# A minibinder against the nucleotidase NT5C

The binder covers a mixed surface on the deoxypyrimidine-specific 5' nucleotidase type C protein (NT5C) from Comamonadaceae. Helices there present tyrosine, tryptophan and phenylalanine rings, bordered by acidic loops and an arginine-rich stretch.

Target sequence: MSPILFLDFDDVICLNNPFGGYDALTALDEAARAGTPLCAWDELWTKLFDAHAVSHLRLVHEEFSPRYVLSTSWRWFFDRDLLERTLELGGLGFVAQGLHQDWTTPQVSRRAHRAVEINSWLDLHPKCAHSWAALDDGLSGTGFENWSRERRQFVVLCQEGVGFQKDELQSLRHAFTLRGISSKP

Starting binder, 71 residues: GPREAFVSKILDVLERVKNDPELRKKFPEVAKFADELRAEIRRARTFDALIRVIASAAVANPGFLEWFKAQ

Modelled complex:
């Protein structure tokens, strides 16, 4: 059974330096409206996702073959097709191809924090209750601060502006190891 | 660029909801916190941060997000 990786974008794989989700949304909207080929925004696509984060996420993919559930607020403006296309253009085609059938965390309430969204997804998929990890950027205001220490060990938190680096990669490997998920040699 | 245009649109929309009696009645939570929401929008560094502000309003006021996208 493939493990689940809850994947956030901002301050994890997308550092907004200088491009972020509004740049991608704007380009996709203009391409659709004017019929312009997406390659016209080549600099955007090559710089949208941090190259180090992409490389580290590829290692996770090769080692653990997770299914991805997107836990990003981008889902409020991007449907699945647009997110898959954005991922592919940004060098994360393996994430797009590896999306879970239920590909994003649900929108559950006005004041839902990230932790509530993840719990809601897991409640719908009880077979995944012990086979998941989360890659996110903050403890405060996400609801993770209210989880037990045991549960929080499966949440890997990236530093704002730095994203998914070698230390976070090691933490994520450890989280999957604690789940009893062996990496491929 | 695209960032500034998106931010400008959101700020203008929030001002309209604050000042228009019909929109204020339709989106009371957005109208109530319009100034706070505008301040948060001005501080947002990322798309996620911008969308979180909009999402909090959208969840509280049914139909706001769809109306906003149509503006």
């Amino acid at each position: 059974m493939s493990p689940i990786l809850f994947l956030d974008f901002d301050d994890v794989i997308c550092l907004n330096n200088p491009f972020g989700g509004y740049d991608a949304l704007t380009a996709l909207d203009e391409a659709a409206r004017a019929g312009t080929p997406l390659c016209a925004w080549d600099e955007l696509w090559t710089k949208l996702f941090d190259a180090h984060a992409v490389s580290h996420l590829r290692l996770v993919h090769e080692e653990f073959s997770p299914r991805y559930v997107l836990s990003t607020s981008w889902r409020w403006f991007f449907d699945r097709d647009l997110l898959e296309r954005t991922l592919e253009l940004g060098g994360l085609g393996f994430v797009a191809q590896g999306l879970h059938q239920d590909w994003t965390t649900p929108q559950v309430s006005r004041r839902a924090h990230r932790a509530v969204e993840i719990n809601s997804w897991l409640d719908l998929h009880p077979k995944c209750a012990h086979s998941w990890a989360a890659l996110d950027d903050g403890l405060s205001g996400t609801g993770f601060e209210n989880w037990s220490r045991e549960r929080r060990q499966f949440v890997v938190l990236c530093q704002e502006g730095v994203g998914f680096q070698k230390d976070e990669l090691q933490s994520l490997r450890h989280a999957f190891t604690l789940r009893g998920i062996s990496s491929k040699p | 660029g695209p960032r500034e245009a998106f931010v400008s649109k959101i700020l203008d929309v929030l001002e309209r909801v604050k000042n228009d009696p019909e929109l204020r009645k339709k989106f009371p939570e957005v109208a109530k916190f319009a100034d706070e929401l505008r301040a948060e929008i001005r501080r947002a560094r990322t798309f996620d941060a911008l969308i979180r502000v909009i999402a909090s309003a959208a969840v509280a006021n049914p139909g706001f997000l769809e109306w906003f996208k149509a503006q």

All structures and binding effects here are computed, not measured, and may be mistaken. Each step makes one or two substitutions in the template, meaning the best binder so far.

## Helix 4 and the aromatic surface

Step 1. R52H replaces Arg52 in binder helix 4, which lies near the like charge of target Arg114. Should this variant be considered a downgrade?

Prediction: No, it is essentially a lateral move, and the template stays. His52 only grazes target Ser73 and Ala112. Any relief from repulsion may be offset by small contact losses elsewhere.

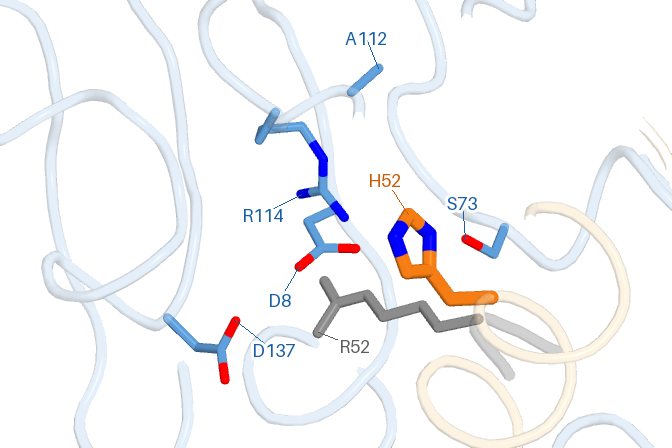
R52H, with the old side chain in gray, the new one in orange, and target residues including Ser73, Ala112 and Arg114 in blue. In every panel, a dashed line is a polar contact in that particular model; the text follows the consensus of the predictions, so the two can differ.

Step 2. Binder Ile51, also in helix 4, rests against target Ser73, Trp76 and Phe77. What does I51A do to complex formation?

Prediction: Complex formation is expected to be strongly favored, and I51A enters the template. Ala51 still meets target Ser73 and Phe77 but no longer reaches Trp76. A gain despite lost contact suggests that the branched isoleucine crowds this spot, whereas a methyl group lets the helix settle.

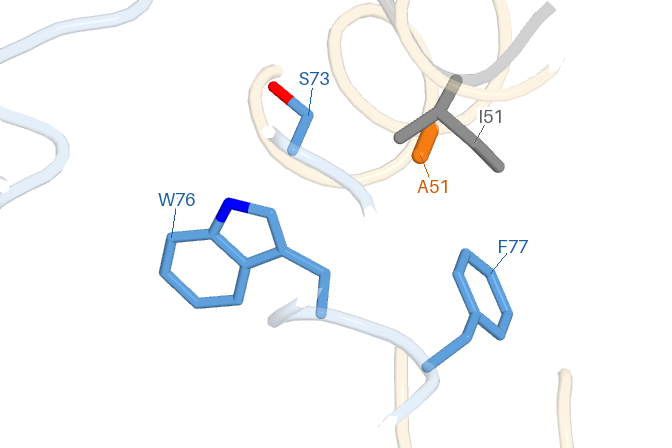
I51A beside target Ser73, Trp76 and Phe77.

Step 3. Binder Phe47, at the start of helix 4, nestles among target Gly21, Tyr22, Leu25, Trp74, Phe77 and Phe78. True or false: F47R changes binding very little?

Prediction: False; modelled binding deteriorates sharply, and Phe47 stays. The variant cannot be placed reliably on the target. The likely cause is that a flexible, charged side chain is a poor replacement for a ring in a largely nonpolar pocket.

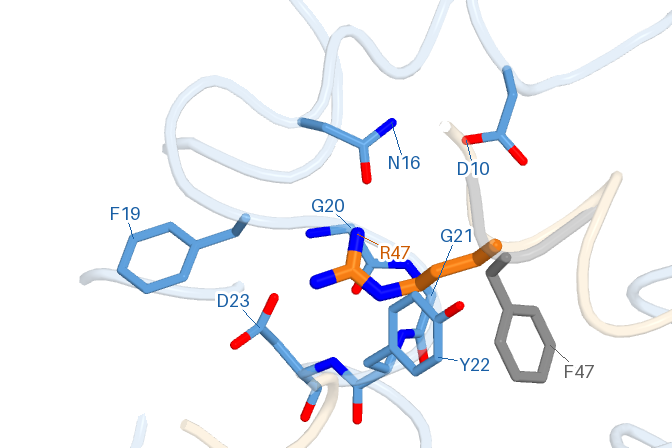
F47R laid onto the template's pose, near target Asp10, Gly21, Tyr22 and Asp23.

## Around target Tyr22

Step 4. Binder Pro2 in helix 1 touches target Tyr22 and Asp23, and binder Leu50 in helix 4 leans on the same tyrosine. Does P2E with L50R hurt binding?

Prediction: Yes, predicted binding suffers greatly, and neither is kept. Glu2 touches only target Asp23, and Arg50 finds no lasting partner. Lost packing on the tyrosine and the pairing of two acids could both contribute, but the substitutions cannot be judged separately.

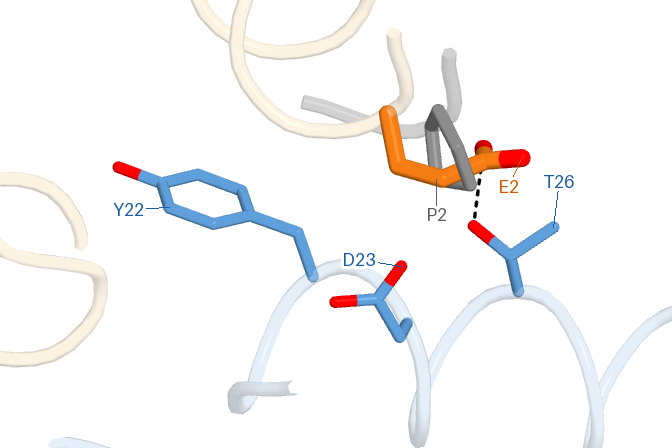
P2E beside target Tyr22, Asp23 and Thr26.

Step 5. L50H alone replaces the binder leucine that lies against target Tyr22. Is this a downgrade from the template?

Prediction: No, it is a predicted upgrade and becomes the template. His50 forms a hydrogen bond with target Tyr22, and binder Phe47 gains a backbone hydrogen bond to the same residue, although binder Arg45 loses its salt bridge to target Asp11. A compact polar ring probably suits tyrosine, which offers hydrogen bonding as well as a flat face.

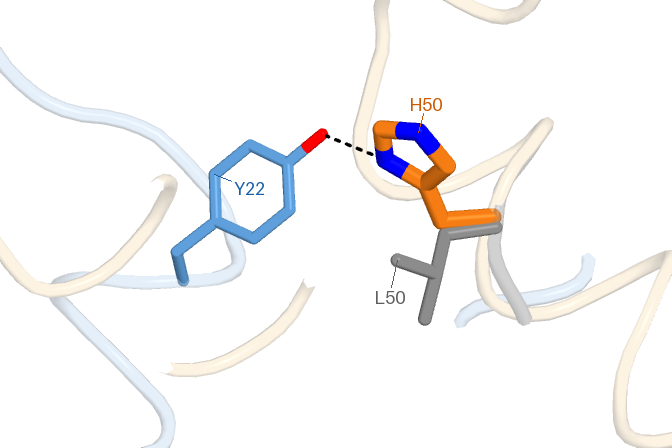
L50H beside target Tyr22.

## Along the contact face of helix 4

Step 6. Binder Asp48 forms hydrogen bonds with target Asp10, Thr72 and Ser73 and a salt bridge with Arg114, while lying near the like charges of Asp8 and Asp10. Binder Ala51 touches target Ser73 and Phe77. How does D48L with A51I affect complex formation?

Prediction: It is expected to be strongly disfavored, so the template stays. Leu48 merely brushes target Asp10, Ser73 and Leu139, while Ile51 reaches Trp76 again. Step 2 makes the isoleucine a likely cause, though a bulky nonpolar leucine among charges may add to the cost.

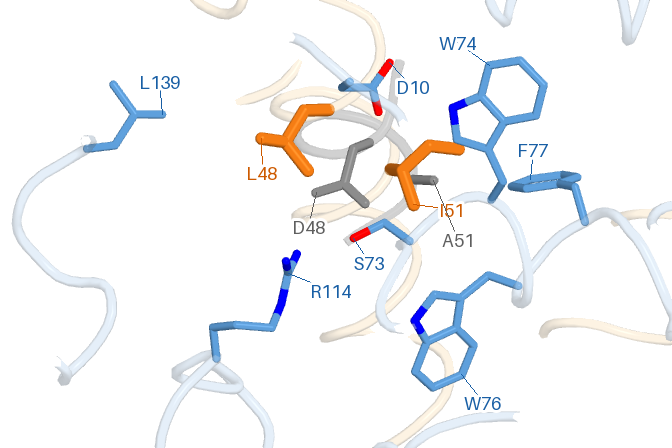
D48L and A51I with target Asp10, Ser73, Trp76, Phe77 and Arg114.

Step 7. In this template, binder Arg52 forms a salt bridge with target Glu117 and a hydrogen bond to the Ala112 backbone. Binder Ala55 rests on target Trp76. True or false: R52S with A55R makes little difference to binding?

Prediction: False; computed binding falls steeply, and both are set aside. Ser52 only skims target Ser73. Arg55 lies against target Trp76 and Gln107, while binder Leu65 loses its contact with that tryptophan. The long arginine may disturb packing there, although its effect is not isolated.

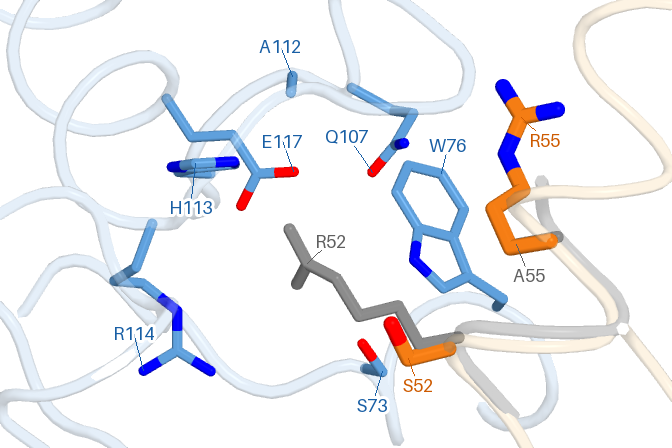
A55R and R52S with target Ser73, Trp76, Gln107, Ala112 and Glu117.

Step 8. Binder Ile41 in helix 3 has no consistent contact with the target, while Ile54 in helix 4 touches target Phe77. Does I41T with I54V hurt binding?

Prediction: No, the pair is predicted to help, and both join the template. Thr41 likewise makes no lasting contact, and Val54 still touches target Phe77. The contacts do not explain the gain or show which substitution provides it.

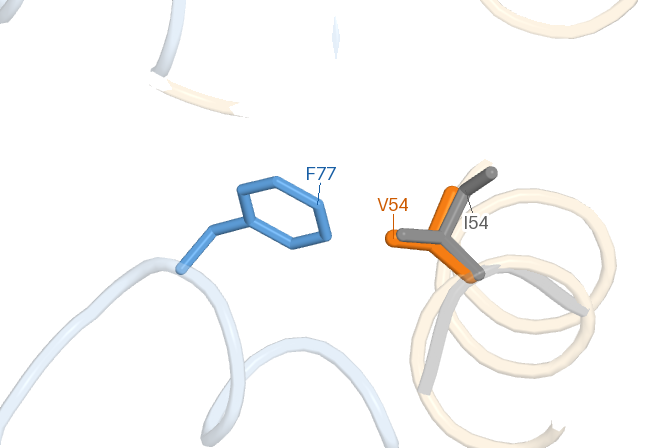
I54V beside target Phe77.

Step 9. F47H changes the binder ring seated among target Tyr22, Trp74 and their neighbors, and R52H changes the arginine paired with target Glu117. Should the combination count as a downgrade?

Prediction: Yes, a large one in the model, and the template stays. No dependable binding geometry emerges. Since R52H alone is about neutral on the starting design, suspicion falls on His47, which is probably too small and polar for the pocket.

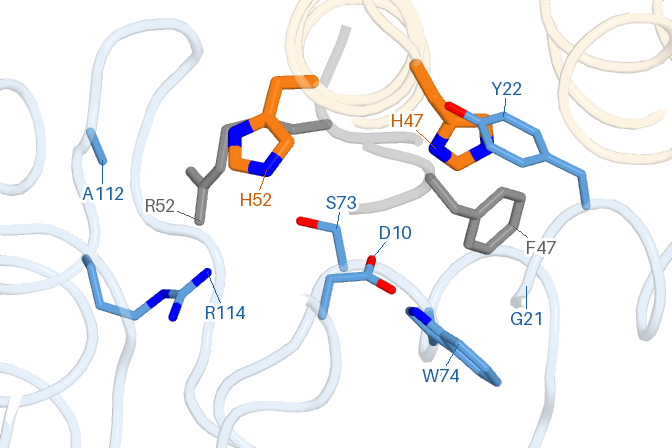
F47H and R52H laid onto the template's pose, with target Tyr22, Trp74, Ala112 and Arg114.

Step 10. A51F puts a ring where the binder's methyl group meets target Ser73 and Phe77. What happens to complex formation?

Prediction: It is computed to be heavily disfavored, and Ala51 stays. Phe51 also reaches target Leu25 and Trp74, but binder Phe47 loses contact with target Phe77. The new ring seems to compete for space that the existing one already uses.

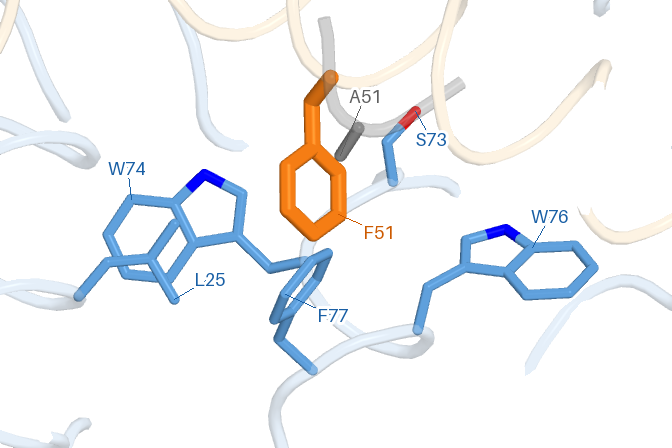
A51F among target Leu25, Ser73, Trp74, Trp76 and Phe77.

## The aromatic surface and the arginine-rich loop

Step 11. Binder Glu36 in helix 3 forms salt bridges with target Arg110 and Arg111, while binder Phe47 occupies the aromatic pocket. True or false: E36M with F47L leaves binding much the same?

Prediction: False; predicted binding is far weaker, and neither is kept. The model settles on no trustworthy arrangement. Methionine cannot form salt bridges, and leucine lacks phenylalanine's broad face, so either change could be responsible.

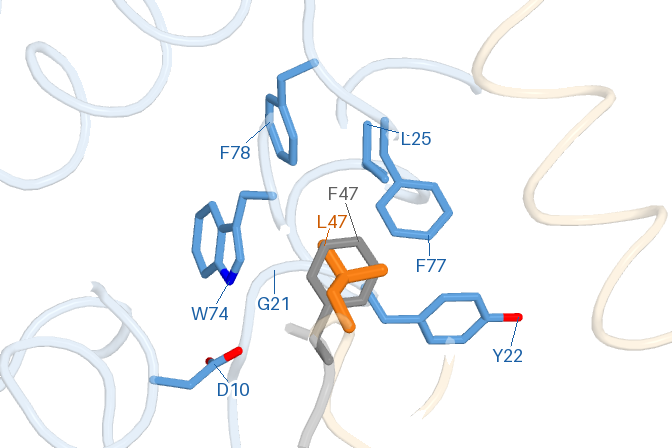
F47L among target Tyr22, Leu25, Trp74, Phe77 and Phe78.

Step 12. Binder Phe6 in helix 1 contacts target Tyr22, Leu25 and Phe77, and binder Phe33 in helix 3 lies against target Arg110. Does F6A with F33Q hurt binding?

Prediction: Yes, modelled binding weakens, and the template stays. Ala6 reaches only target Tyr22, while Gln33 keeps its contact with target Arg110 and adds a hydrogen bond. Binder Arg45 gains salt bridges to target Asp11 and Glu160. Lost nonpolar packing at position 6 plausibly outweighs these polar gains.

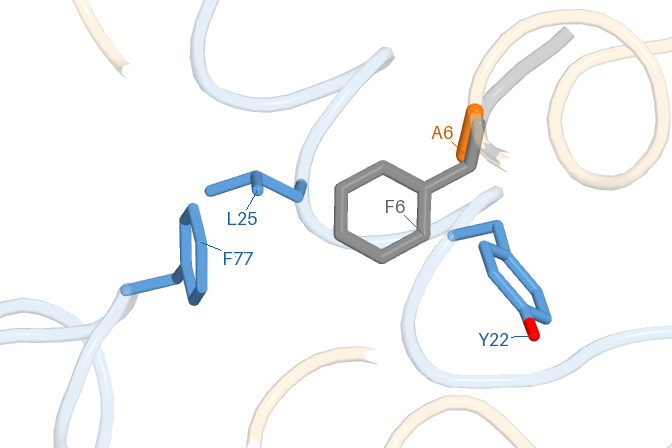
F6A beside target Tyr22, Leu25 and Phe77.

Step 13. F33I replaces the binder ring against target Arg110, and A55G removes the methyl group against target Trp76. Is this pair a downgrade?

Prediction: No, it is a computed upgrade, and both are carried forward. Ile33 maintains contact with target Arg110, and Gly55 lightly brushes target Trp76 and Gln107. Binder Arg45 gains the same salt bridges as in step 12, so those alone do not ensure improvement. Less bulk beside the tryptophan may help, but neither substitution is tested alone.

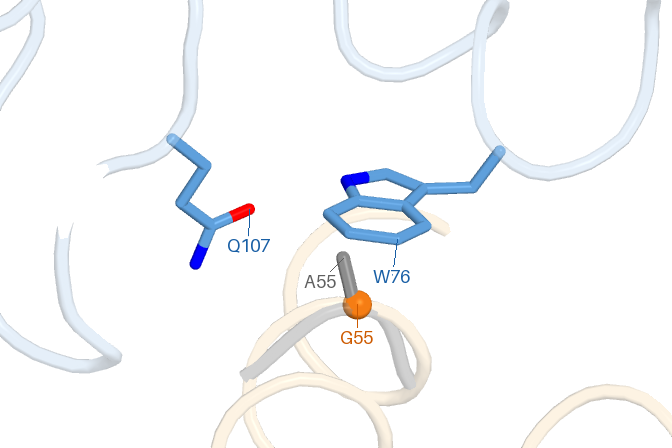
A55G beside target Trp76 and Gln107.

Step 14. Binder Arg3 in helix 1 rests on target Tyr22, and binder Arg52 bonds with target Ala112 and Glu117. How does R3I with R52W affect complex formation?

Prediction: It is expected to be much less favorable, and the template stays. Ile3 makes no stable contact, while Trp52 only skims target Ser73, Gln107, Arg110, Ala112 and Glu117. Binder Glu36 and Arg45 each lose a salt bridge. A bulky indole may fit this polar region poorly, and the lost tyrosine contact may also matter.

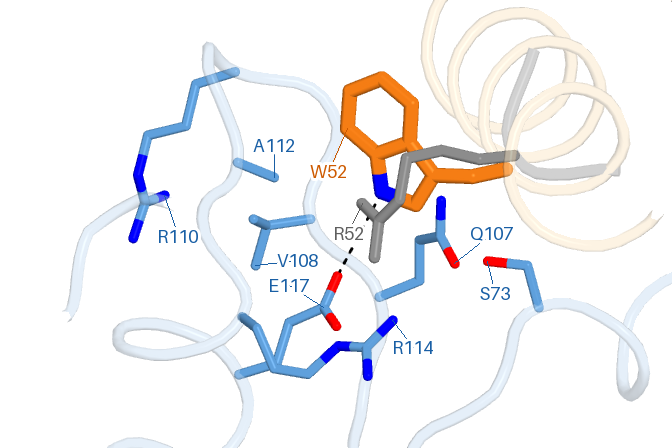
R52W with target Ser73, Gln107, Arg110, Ala112 and Glu117.

Step 15. Binder Ile33 lies against target Arg110. True or false: I33H changes binding very little?

Prediction: True; predicted binding is about the same, and Ile33 stays. His33 keeps the contact and adds a hydrogen bond to target Arg110, while binder Arg45 loses its bridge to target Asp11. Arginine offers both a hydrocarbon stem and a polar tip, which may explain why either partner serves.

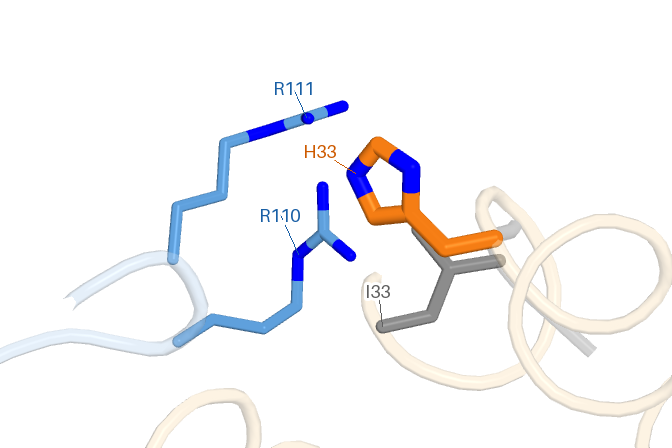
I33H beside target Arg110 and Arg111.

## Around target Ser73

Step 16. A51W replaces the binder alanine facing target Ser73 and Phe77. Does it hurt binding?

Prediction: Yes, computed binding suffers severely, and Ala51 stays. Trp51 spreads onto target Leu25 and Trp76 as well, while binder Phe6 loses contact with target Phe77. As with isoleucine and phenylalanine, extra volume probably prevents close seating.

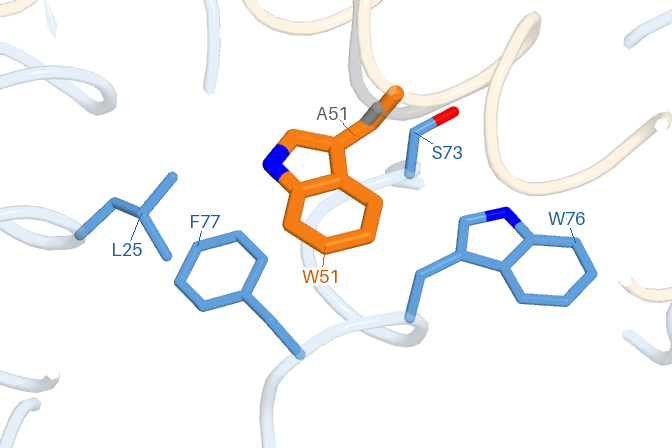
A51W among target Leu25, Ser73, Trp76 and Phe77.

Step 17. Binder Asp48 bonds with target Asp10, Thr72, Ser73 and Arg114, and binder Arg52 with target Ala112 and Glu117. Should D48A with R52A be considered a downgrade?

Prediction: No, the modelled change is essentially lateral, and the template stays. Ala48 retains packing and a backbone hydrogen bond with target Asp10, while Ala52 scarcely reaches target Ser73. Both original side chains sit near like charges and must shed water to bind, so their bonds may do little more than repay those costs.

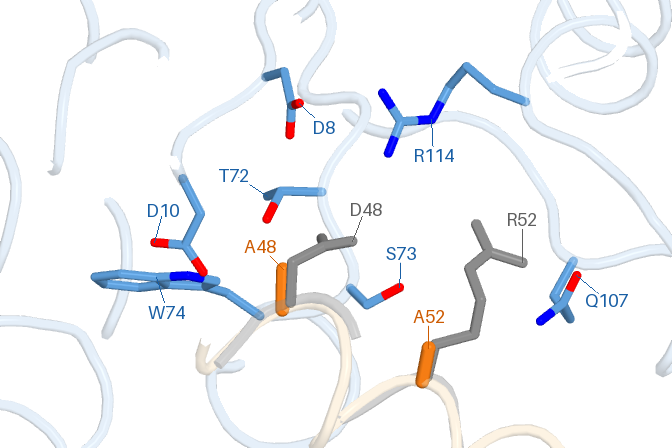
D48A and R52A with target Asp8, Asp10, Thr72, Ser73 and Arg114.

## The interface as a whole

The best design comes from step 13. It carries F33I, I41T, L50H, I51A, I54V and A55G, and is predicted to bind far better than the start, with a confidently modelled interface.

Final sequence: GPREAFVSKILDVLERVKNDPELRKKFPEVAKIADELRAETRRARTFDAHARVVGSAAVANPGFLEWFKAQ

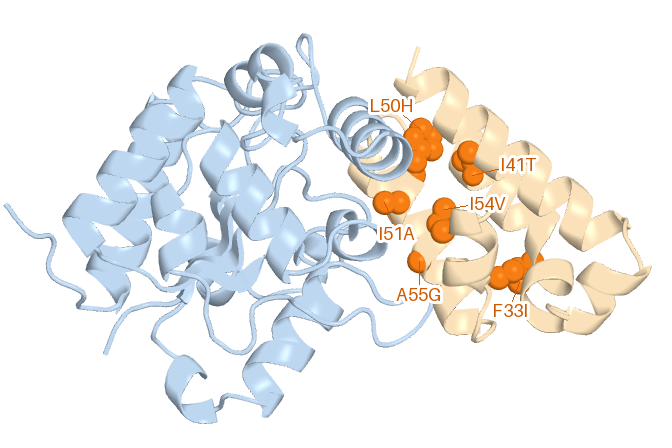
The final complex, with the target in pale blue, the binder in pale orange, and side chains that differ from the start as orange spheres.

The predictions favor a binder anchored by Phe47 in the pocket lined by target Tyr22, Leu25, Trp74, Phe77 and Phe78. Along the same helix, they favor histidine at 50, for a hydrogen bond to the tyrosine, and a small alanine at 51. Binder Val54 and Gly55 fit this preference for small side chains against the target's rings, and Phe6 appears to add useful packing, though evidence for these comes only from paired substitutions.

The polar margin looks more tolerant. Binder position 33 accepts isoleucine or histidine, and positions 48 and 52 can become alanine together with little predicted change. Binder Glu36 complements the target's arginine-rich loop, but its own contribution is untested.

The predictions argue most clearly against replacing Phe47 or enlarging Ala51. With less certainty, because each comes with another substitution, they also disfavor arginine at binder position 50 or 55, leucine at 48 and tryptophan at 52.